Target, the E3 ubiquitin-protein ligase Topors from owls (Strigidae): MATEPGNRCPICLDSWDDAAYVMPCVHRFCYRCILRWAETKPECPLCKRRVQSIVHSVRADDDFEEVVIGPSGLAPASAEKHVGGRPDMKTQSGSL

Starting antibody Fv: VH: EVQLVESGGGLVQPGGSLRLSCAASGFTINVRFIHWVRQAPGKGLEWVASIYAKYGTTYYADSVKGRFTISADTSKNTAYLQMNSLRAEDTAVYYCARSRVSSDSRFAFDYWGQGTLVTVSS VL: DIQMTQSPSSLSASVGDRVTITCRASQSIGNNLAWYQQKPGKAPKLLIYSASSLQSGVPSRFSGSRSGTDFTLTISSLQPEDFATYYCQQGNNYPDLTYTFGQGTKVEIK

Modelled complex:
């Protein structure tokens, strides 16, 4: 993160649209870009560390969504919603 | 309200070990980075270690690699710093802090504990 | 590693004075800079994040700015409660997550 942050998505090279953050490395991308990337290669495009999850739809520090990425990266392992500084009870699997 | 409370500091001889705890309330540490930052007497702030508790992913300052281990127990909402092979230069007040998960503030530490003193002396 | 050079190391000022503290990063860090206030015997308190964003609950007399790799904390009118040591701090995650603090600036009242 030594470059000028917040300028462009490293994948599509366009201005940010629906910013998303890879966990745990906290690198920033467009949500669609990193989700598509992680489906085929679950490694961060910038640091090459495994993508464990993607935080997106951030409305506040305590109001965001997280998609857990499986080891193969072909499909998300689960989705979680975080509201009010405490996680909500997980939604039922397949209830997205 | 968000609180972080450190405990476990004390007097220890060089070469000894000590384990610090950072008990969090008002938020879950599961999806947060928790950090340890230390301050030697009369000196500035020095980052020590960080953990992303959900996945157990850790990062360390070079000055403590191989000697210190950060860990978390999300069921107790508590982070720990295991300090081994302690040296006189490890004498400091040890703070725990958190950063935000995402947004433009993700590198800033928005809440800090009040610190616990570790003294390494013969 | 990125070095943060903070200046001055100390200053004396009177209530009502405008106070300026600077940090210089050894390379580009964008806006990834925070400012903290620390009073004796207390934990640091976040004042400014992202170079210029005021943390909730912090008085508006505090402001931050950036010019390239130079960052400035300004107190527009010093108050008695502003005696403290001030630290800048950068975070970097390329490649690994690391954090570096400036050496601190002690603000003393005349």
């Amino acid at each position: 993160m030594a470059t000028e942050p917040g300028n462009r998505c490293p994948i599509c090279l366009d201005s940010w649209d629906d910013a998303a953050y890879v966990m745990p490395c906290v690198h920033r991308f467009c949500y669609r870009c990193i989700l598509r990337w992680a489906e085929t290669k679950p490694e961060c495009p910038l640091c090459k560390r495994r993508v464990q999850s993607i935080v997106h739809s951030v409305r506040a520090d305590d109001d965001f969504e997280e998609v857990v990425i499986g080891p193969s990266g072909l499909a998300p392992a689960s989705a979680e919603k975080h509201v009010g500084g405490r996680p909500d009870m997980k939604t039922q699997s397949g209830s997205l | 309200e968000v609180q972080l409370v450190e405990s476990g500091g004390g007097l220890v001889q060089p070469g000894g070990s000590l384990r610090l705890s950072c008990a969090a309330s008002g938020f879950t540490i599961n999806v947060r980075f928790i950090h340890w930052v230390r301050q030697a007497p009369g000196k500035g702030l020095e980052w020590v270690a960080s953990i992303y508790a959900k996945y157990g992913t850790t990062y360390y300052a070079d000055s403590v690699k191989g000697r210190f281990t950060i860990s978390a127990d999300t069921s107790k909402n508590t982070a720990y710093l295991q300090m081994n092979s302690l040296r006189a230069e490890d004498t400091a007040v040890y703070y725990c802090a958190r950063s935000r998960v995402s947004s433009d503030s993700r590198f800033a530490f928005d809440y800090w504990g009040q610190g616990t003193l570790v003294t390494v002396s013969s | 590693d990125i070095q943060m050079t903070q200046s001055p190391s100390s200053l004396s000022a009177s209530v009502g004075d405008r106070v300026t503290i600077t940090c210089r990063a050894s390379q580009s860090i964008g806006n990834n800079l925070a400012w903290y206030q620390q009073k004796p015997g207390k934990a640091p308190k976040l004042l400014i994040y992202s170079a210029s964003s005021l943390q909730s609950g912090v008085p508006s007399r505090f402001s931050g700015s950036r010019s390239g790799t130079d960052f400035t904390l300004t107190i527009s009118s010093l108050q008695p409660e502003d005696f403290a040591t001030y630290y800048c701090q950068q975070g970097n995650n390329y490649p690994d997550l690391t954090y570096t603090f400036g050496q601190g600036t002690k603000v003393e009242i005349k």

Binder residues are marked HC (heavy chain) or LC (light chain), unmarked residues belong to the target, and numbering is sequential along each chain. Nothing here is measured: all structures and outcomes are computed predictions.

The site combines a largely hydrophobic surface (Y21, M23, P24, V26, V55, F64) with acidic residues (D61, E66, E80) and basic ones (R28, R49). All three heavy-chain loops meet it, while the light chain reaches C25 through H27, R49 and E4. Each round modifies the reference, the best design so far.

Round 1 makes the substitutions HC F33→I and HC S102→G, and predicted affinity decreases sharply. HC F33 originally rests on V26, whereas HC S102 only grazes V58 and D61. The variant cannot be placed reliably, so blaming the lost aromatic ring is an inference. The starting design remains the reference.

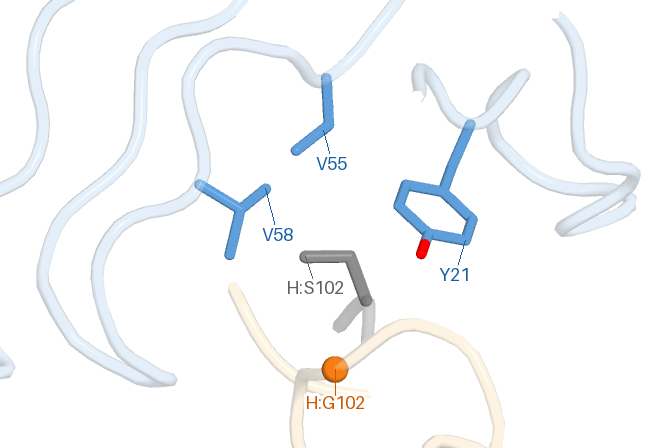
HC S102→G overlaid on the earlier pose near Y21, V55 and V58, with the old side chain gray, the new residue orange and target residues blue. In every panel, a dashed line is a polar contact in that particular model; the text goes by what most predictions agree on, which may be fewer bonds.

Round 2, HC S103→Y with HC R106→M, is predicted to boost binding and becomes the reference. Where serine hardly reaches Y21, tyrosine lies against Y21, V26 and R28. Methionine gives up arginine's hydrogen bond to the V26 backbone but still covers Y21 and V26, plausibly suiting this nonpolar patch without a charge. HC R100 also gains a salt bridge to D61. Either substitution could be responsible.

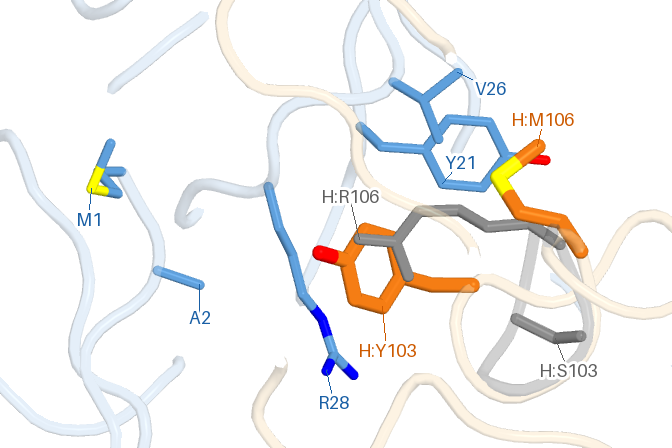
HC S103→Y and HC R106→M beside Y21, V26 and R28.

Round 3 pairs HC F33→L with HC Y59→M and underperforms badly in silico. In the reference, these rings contact M23 and V26, and R49, respectively. No dependable binding geometry emerges for the variant. Two aliphatic replacements have now accompanied large losses, suggesting that HC position 33 prefers a flat ring.

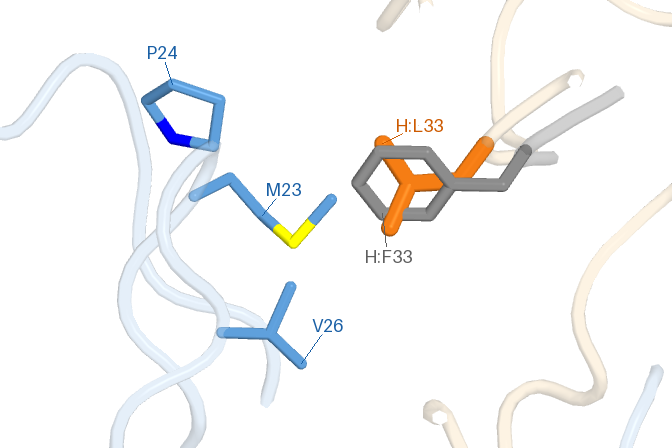
HC F33→L beside M23, P24 and V26.

Round 4 tries HC T57→L and HC Y103→A, which are far inferior by the score. Leucine touches P24 as threonine does, and alanine retains Y21 and R28 but loses V26. Uncovering V26 may matter, though the contacts hardly explain so large a drop.

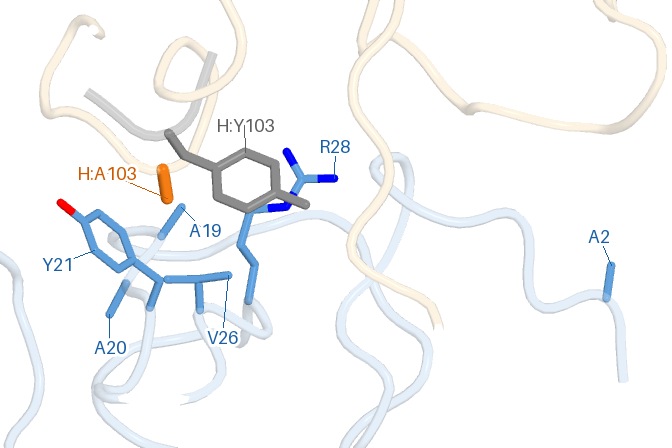
HC Y103→A near Y21, V26 and R28.

In round 5, HC Y103→G and HC D104→T are predicted to diminish binding. Glycine leaves only a slight contact with Y21, and threonine loses the salt bridge to R28. Removing the tyrosine costs less here than in round 4, hinting that HC T57→L carries a penalty of its own.

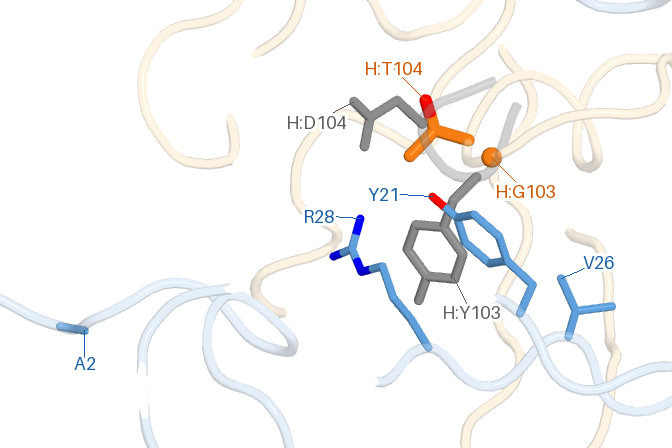
HC Y103→G and HC D104→T near Y21, V26 and R28.

Round 6 introduces HC Y59→W and LC G30→Y, and predicted affinity decreases. Tryptophan leans on P24 instead of R49, and the new light-chain tyrosine reaches P5 and G6. Meanwhile HC V31 leaves F64 and HC Y55 loses a hydrogen bond to E66, so the added bulk may unsettle the fit elsewhere.

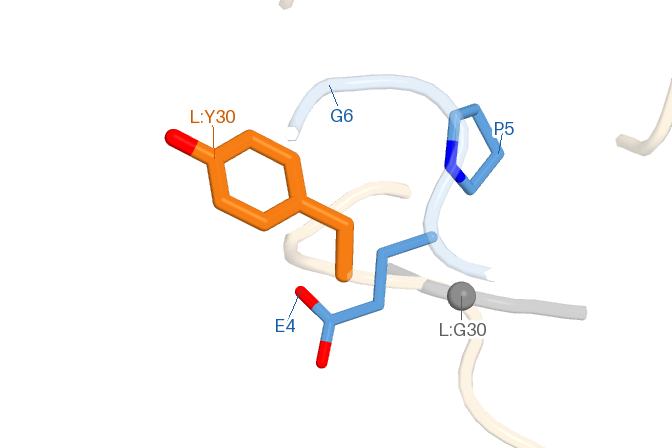
LC G30→Y beside E4, P5 and G6.

Round 7, HC D110→L with LC S28→I, outperforms the reference in silico, and both are carried forward. Aspartate puts a negative charge close to D61, whereas leucine contacts it, presumably without that repulsion. Isoleucine extends the light-chain contact from E4 to P5. HC R32 also gains the D61 backbone and F64, although HC R100 loses its salt bridge.

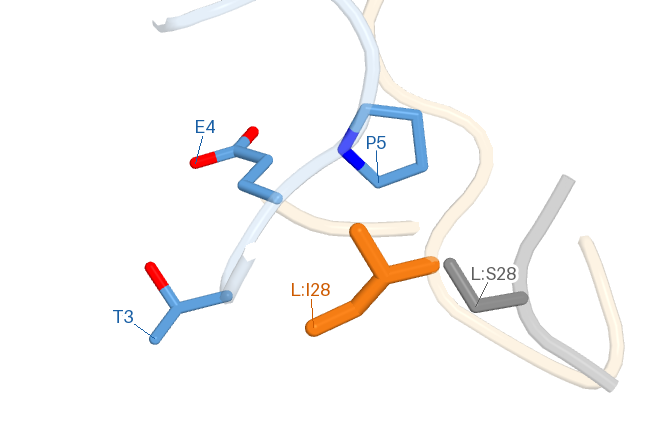
LC S28→I beside T3, E4 and P5.

Round 8 combines HC Y52→R and LC Y94→F and is predicted to diminish binding greatly. HC Y52 covers M23 and P24 while hydrogen bonding to E66. Arginine keeps only M23, despite having a charge that could complement E66. LC F94 sits closer against H27 and L46, so the heavy-chain change is the likelier cause.

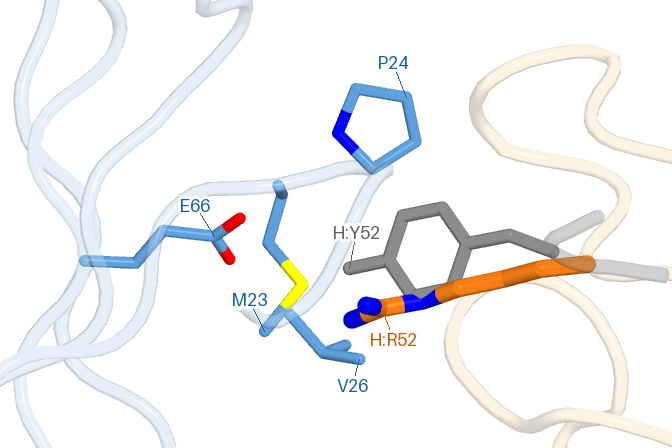
HC Y52→R near M23, P24, V26 and E66.

With HC R32→K and HC K54→G in round 9, predicted affinity decreases steeply. HC K32 keeps F64 but loses both the salt bridge and the backbone hydrogen bond to D61. Glycine abandons the salt bridges to E66 and E80. Two acidic regions lose partners at once, leaving their shares unresolved.

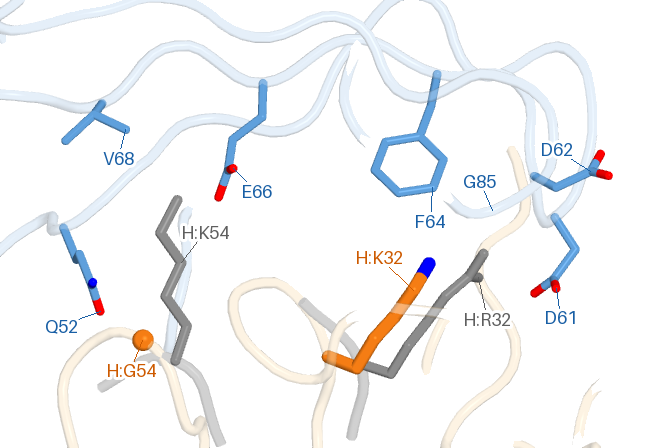
HC R32→K and HC K54→G near D61, F64 and E66.

Round 10 brings HC Y52→I and HC Y59→F, a pair markedly inferior by the score. Isoleucine merely brushes M23 and P24 and cannot bond to E66. Phenylalanine lacks the hydroxyl through which HC Y59 now binds the P24 backbone. Both keep hydrophobic character while sacrificing a hydrogen bond, a plausible source of the loss.

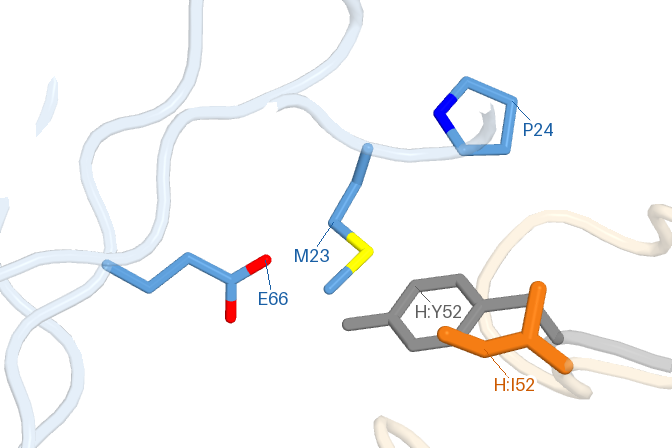
HC Y52→I beside M23, P24 and E66.

Round 11, HC Y55→F with HC V101→Y, is superior by the score and becomes the reference. Phenylalanine stays against Q52 and S53 without the hydrogen bond to S53. The new tyrosine trades V58 for V55, keeping F64 and a main-chain hydrogen bond to D61. Its larger ring may fill this hydrophobic surface better, though neither substitution is tested alone.

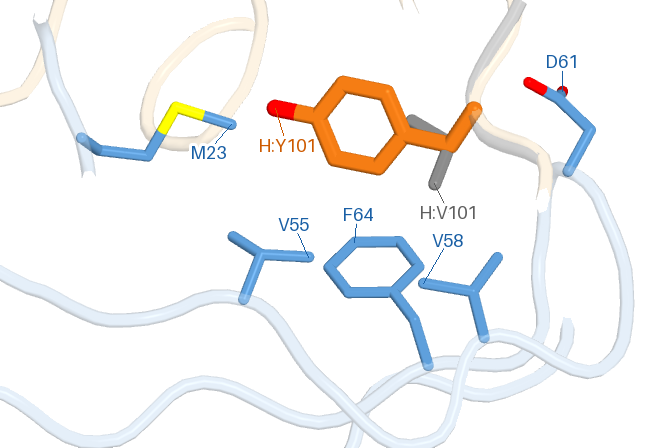
HC V101→Y among V55, V58, D61 and F64.

Round 12 tests HC R32→Y and LC I28→S; predicted affinity is essentially unchanged, and the reference stands. Tyrosine preserves the D61 backbone bond and the F64 contact, so the salt bridge appears dispensable. Round 9's loss may therefore reflect that backbone bond or HC K54. LC I28 has no persistent contact by now, and serine just grazes P5.

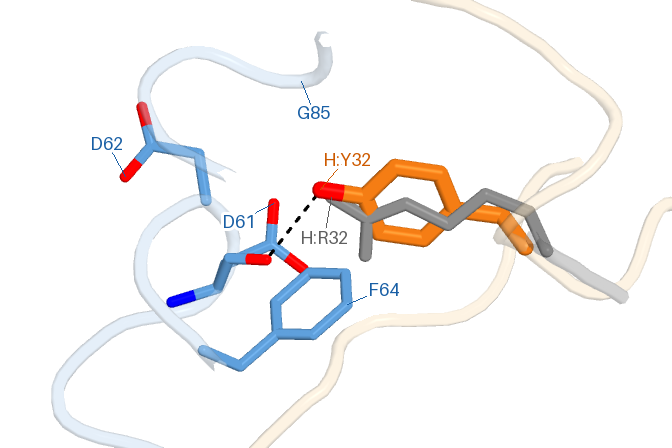
HC R32→Y near D61, D62 and F64.

Round 13, HC Y52→D with LC P95→A, underperforms severely in silico. The variant has no trustworthy placement, so its contacts cannot be read. Aspartate would strip the ring from M23 and P24 and bring a like charge toward E66, probably a greater disturbance than losing proline's faint contact with H27.

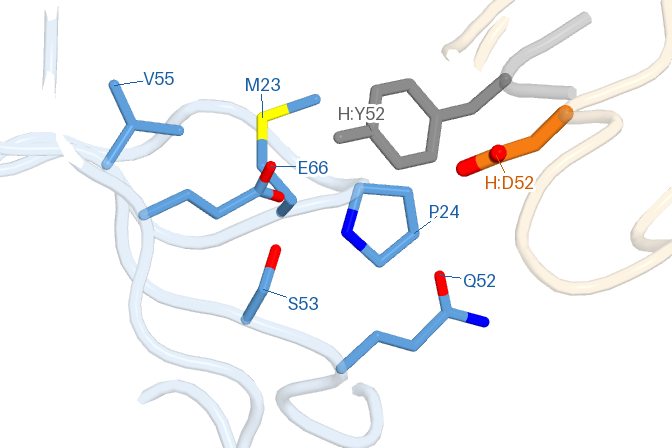
HC Y52→D near M23, P24 and E66.

In round 14, HC S102→G and HC S105→G come out about level by the score and are not kept. Both glycines hydrogen bond to Y21 through their main chains, as HC S105 already does, so the serine side chains seem unnecessary. This also points toward HC F33→I as the trouble in round 1.

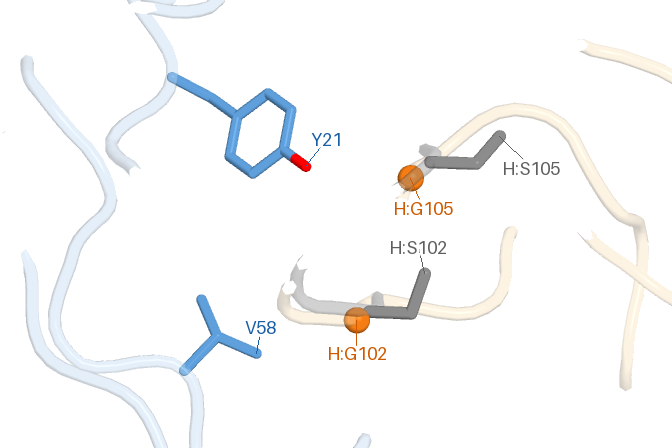
HC S102→G and HC S105→G beside Y21 and V58.

Round 15 restores two starting residues, HC Y101→V and HC M106→R, and is predicted to diminish binding substantially. Valine loses V55, and arginine returns a charge to the Y21 and V26 patch. HC Y52 and HC Y59 also lose their hydrogen bonds. The result supports the earlier changes jointly without separating them.

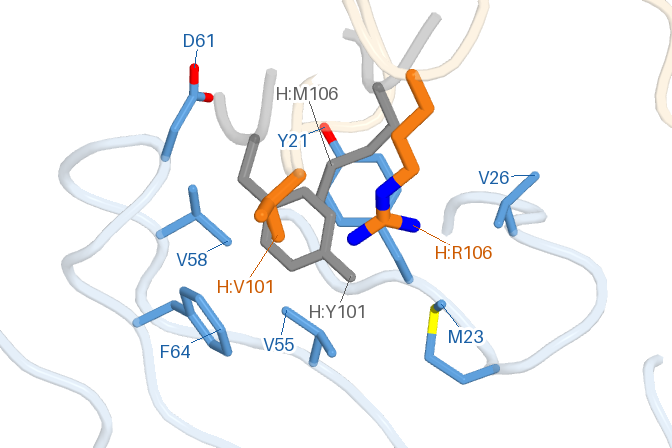
HC Y101→V and HC M106→R near Y21, V26, V55 and F64.

Round 16 makes HC D104→T and LC L97→I, with little change in predicted affinity, and neither is adopted. The aspartate now only skims Y21 and R28, and threonine makes a main-chain hydrogen bond to R28. Isoleucine covers V26 as leucine does, consistent with a conservative exchange.

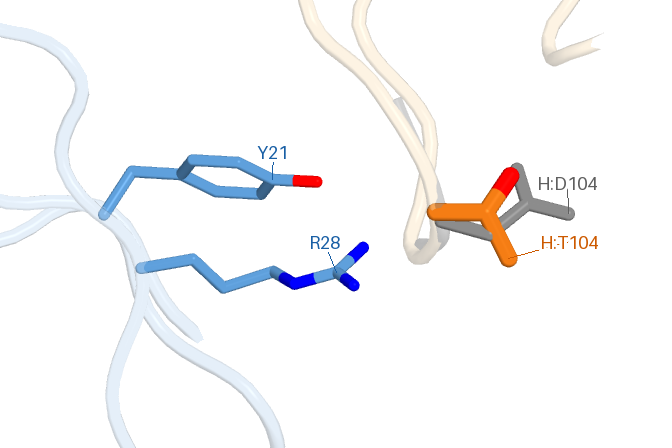
HC D104→T beside Y21 and R28.

Round 17 adds HC S99→D and HC S102→E, and predicted affinity decreases strongly. Both serines make only marginal contacts; aspartate finds no steady partner, and glutamate scarcely reaches R59. HC R100 and HC Y101 both lose their hold on D61, suggesting that added negative charge disturbs the loop near this acid.

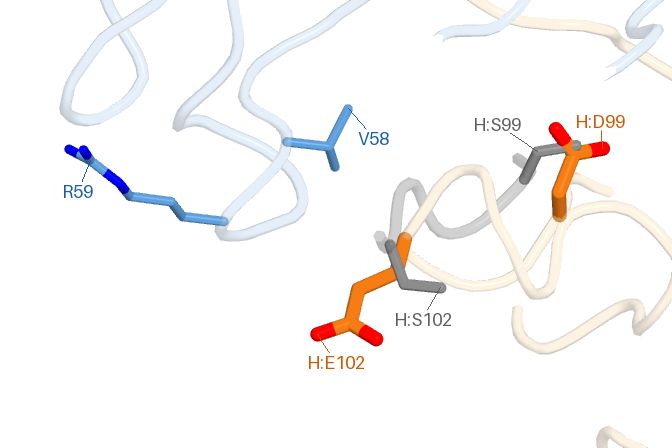
HC S99→D and HC S102→E near V58 and R59.

Round 18, HC F27→S with HC Y52→S, is far inferior by the score. No reliable complex is predicted. HC F27 only brushes G85, though it may support its own loop, while serine at HC position 52 is probably too small to span M23, P24 and E66.

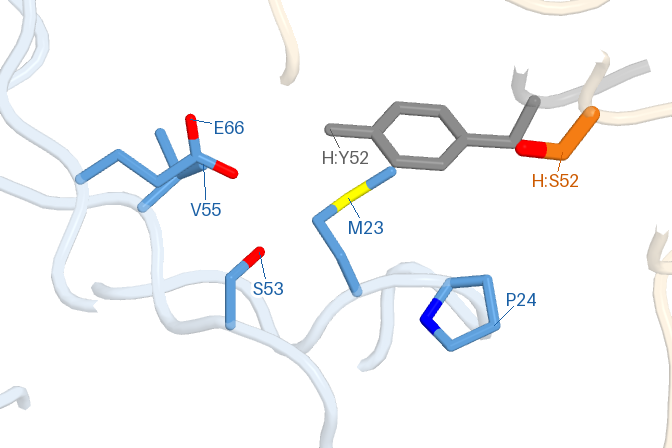
HC Y52→S near M23, P24 and E66.

The best design is the reference from round 11, which far outperforms the start in silico. It carries HC Y55→F, HC V101→Y, HC S103→Y, HC R106→M, HC D110→L and LC S28→I.

Final design: VH: EVQLVESGGGLVQPGGSLRLSCAASGFTINVRFIHWVRQAPGKGLEWVASIYAKFGTTYYADSVKGRFTISADTSKNTAYLQMNSLRAEDTAVYYCARSRYSYDSMFAFLYWGQGTLVTVSS VL: DIQMTQSPSSLSASVGDRVTITCRASQIIGNNLAWYQQKPGKAPKLLIYSASSLQSGVPSRFSGSRSGTDFTLTISSLQPEDFATYYCQQGNNYPDLTYTFGQGTKVEIK

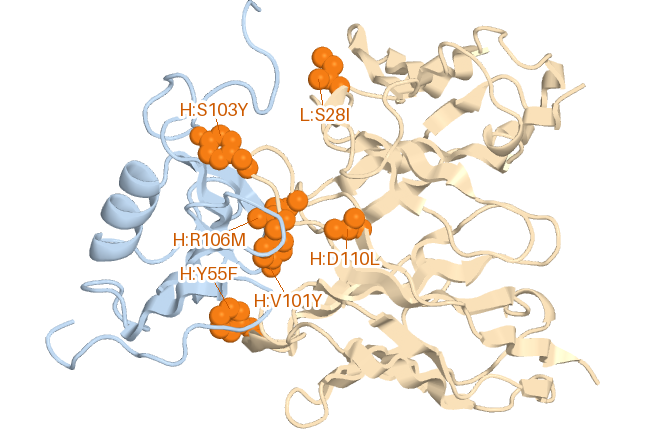
The final complex, with the target pale blue, the binder pale orange and side chains that differ from the start as orange spheres.

Because substitutions come in pairs, the preferences of single positions remain inferences. The predictions favor aromatic rings over the M23, P24 and V26 patch: phenylalanine at HC 33, and tyrosines at HC 52 and HC 59, whose hydroxyls reach E66 and the P24 backbone. In the third heavy-chain loop they favor large uncharged residues, with HC Y101 on V55 and F64, HC Y103 now on D18 and A19, and HC M106 on Y21 and V26.

Around this core, the favored design pairs HC K54 with E66 and E80, HC R98 with D61, and LC D96 with R49, while LC N93 hydrogen bonds along C25 through H27. HC 32 accepts arginine or tyrosine, both of which reach the D61 backbone and F64. HC 102 and HC 105 tolerate glycine, and HC 55 can do without its hydroxyl. The predictions argue against removing the rings at HC 33 and HC 52, stripping positive charge from beside E66 and E80, or placing acidic side chains near D61.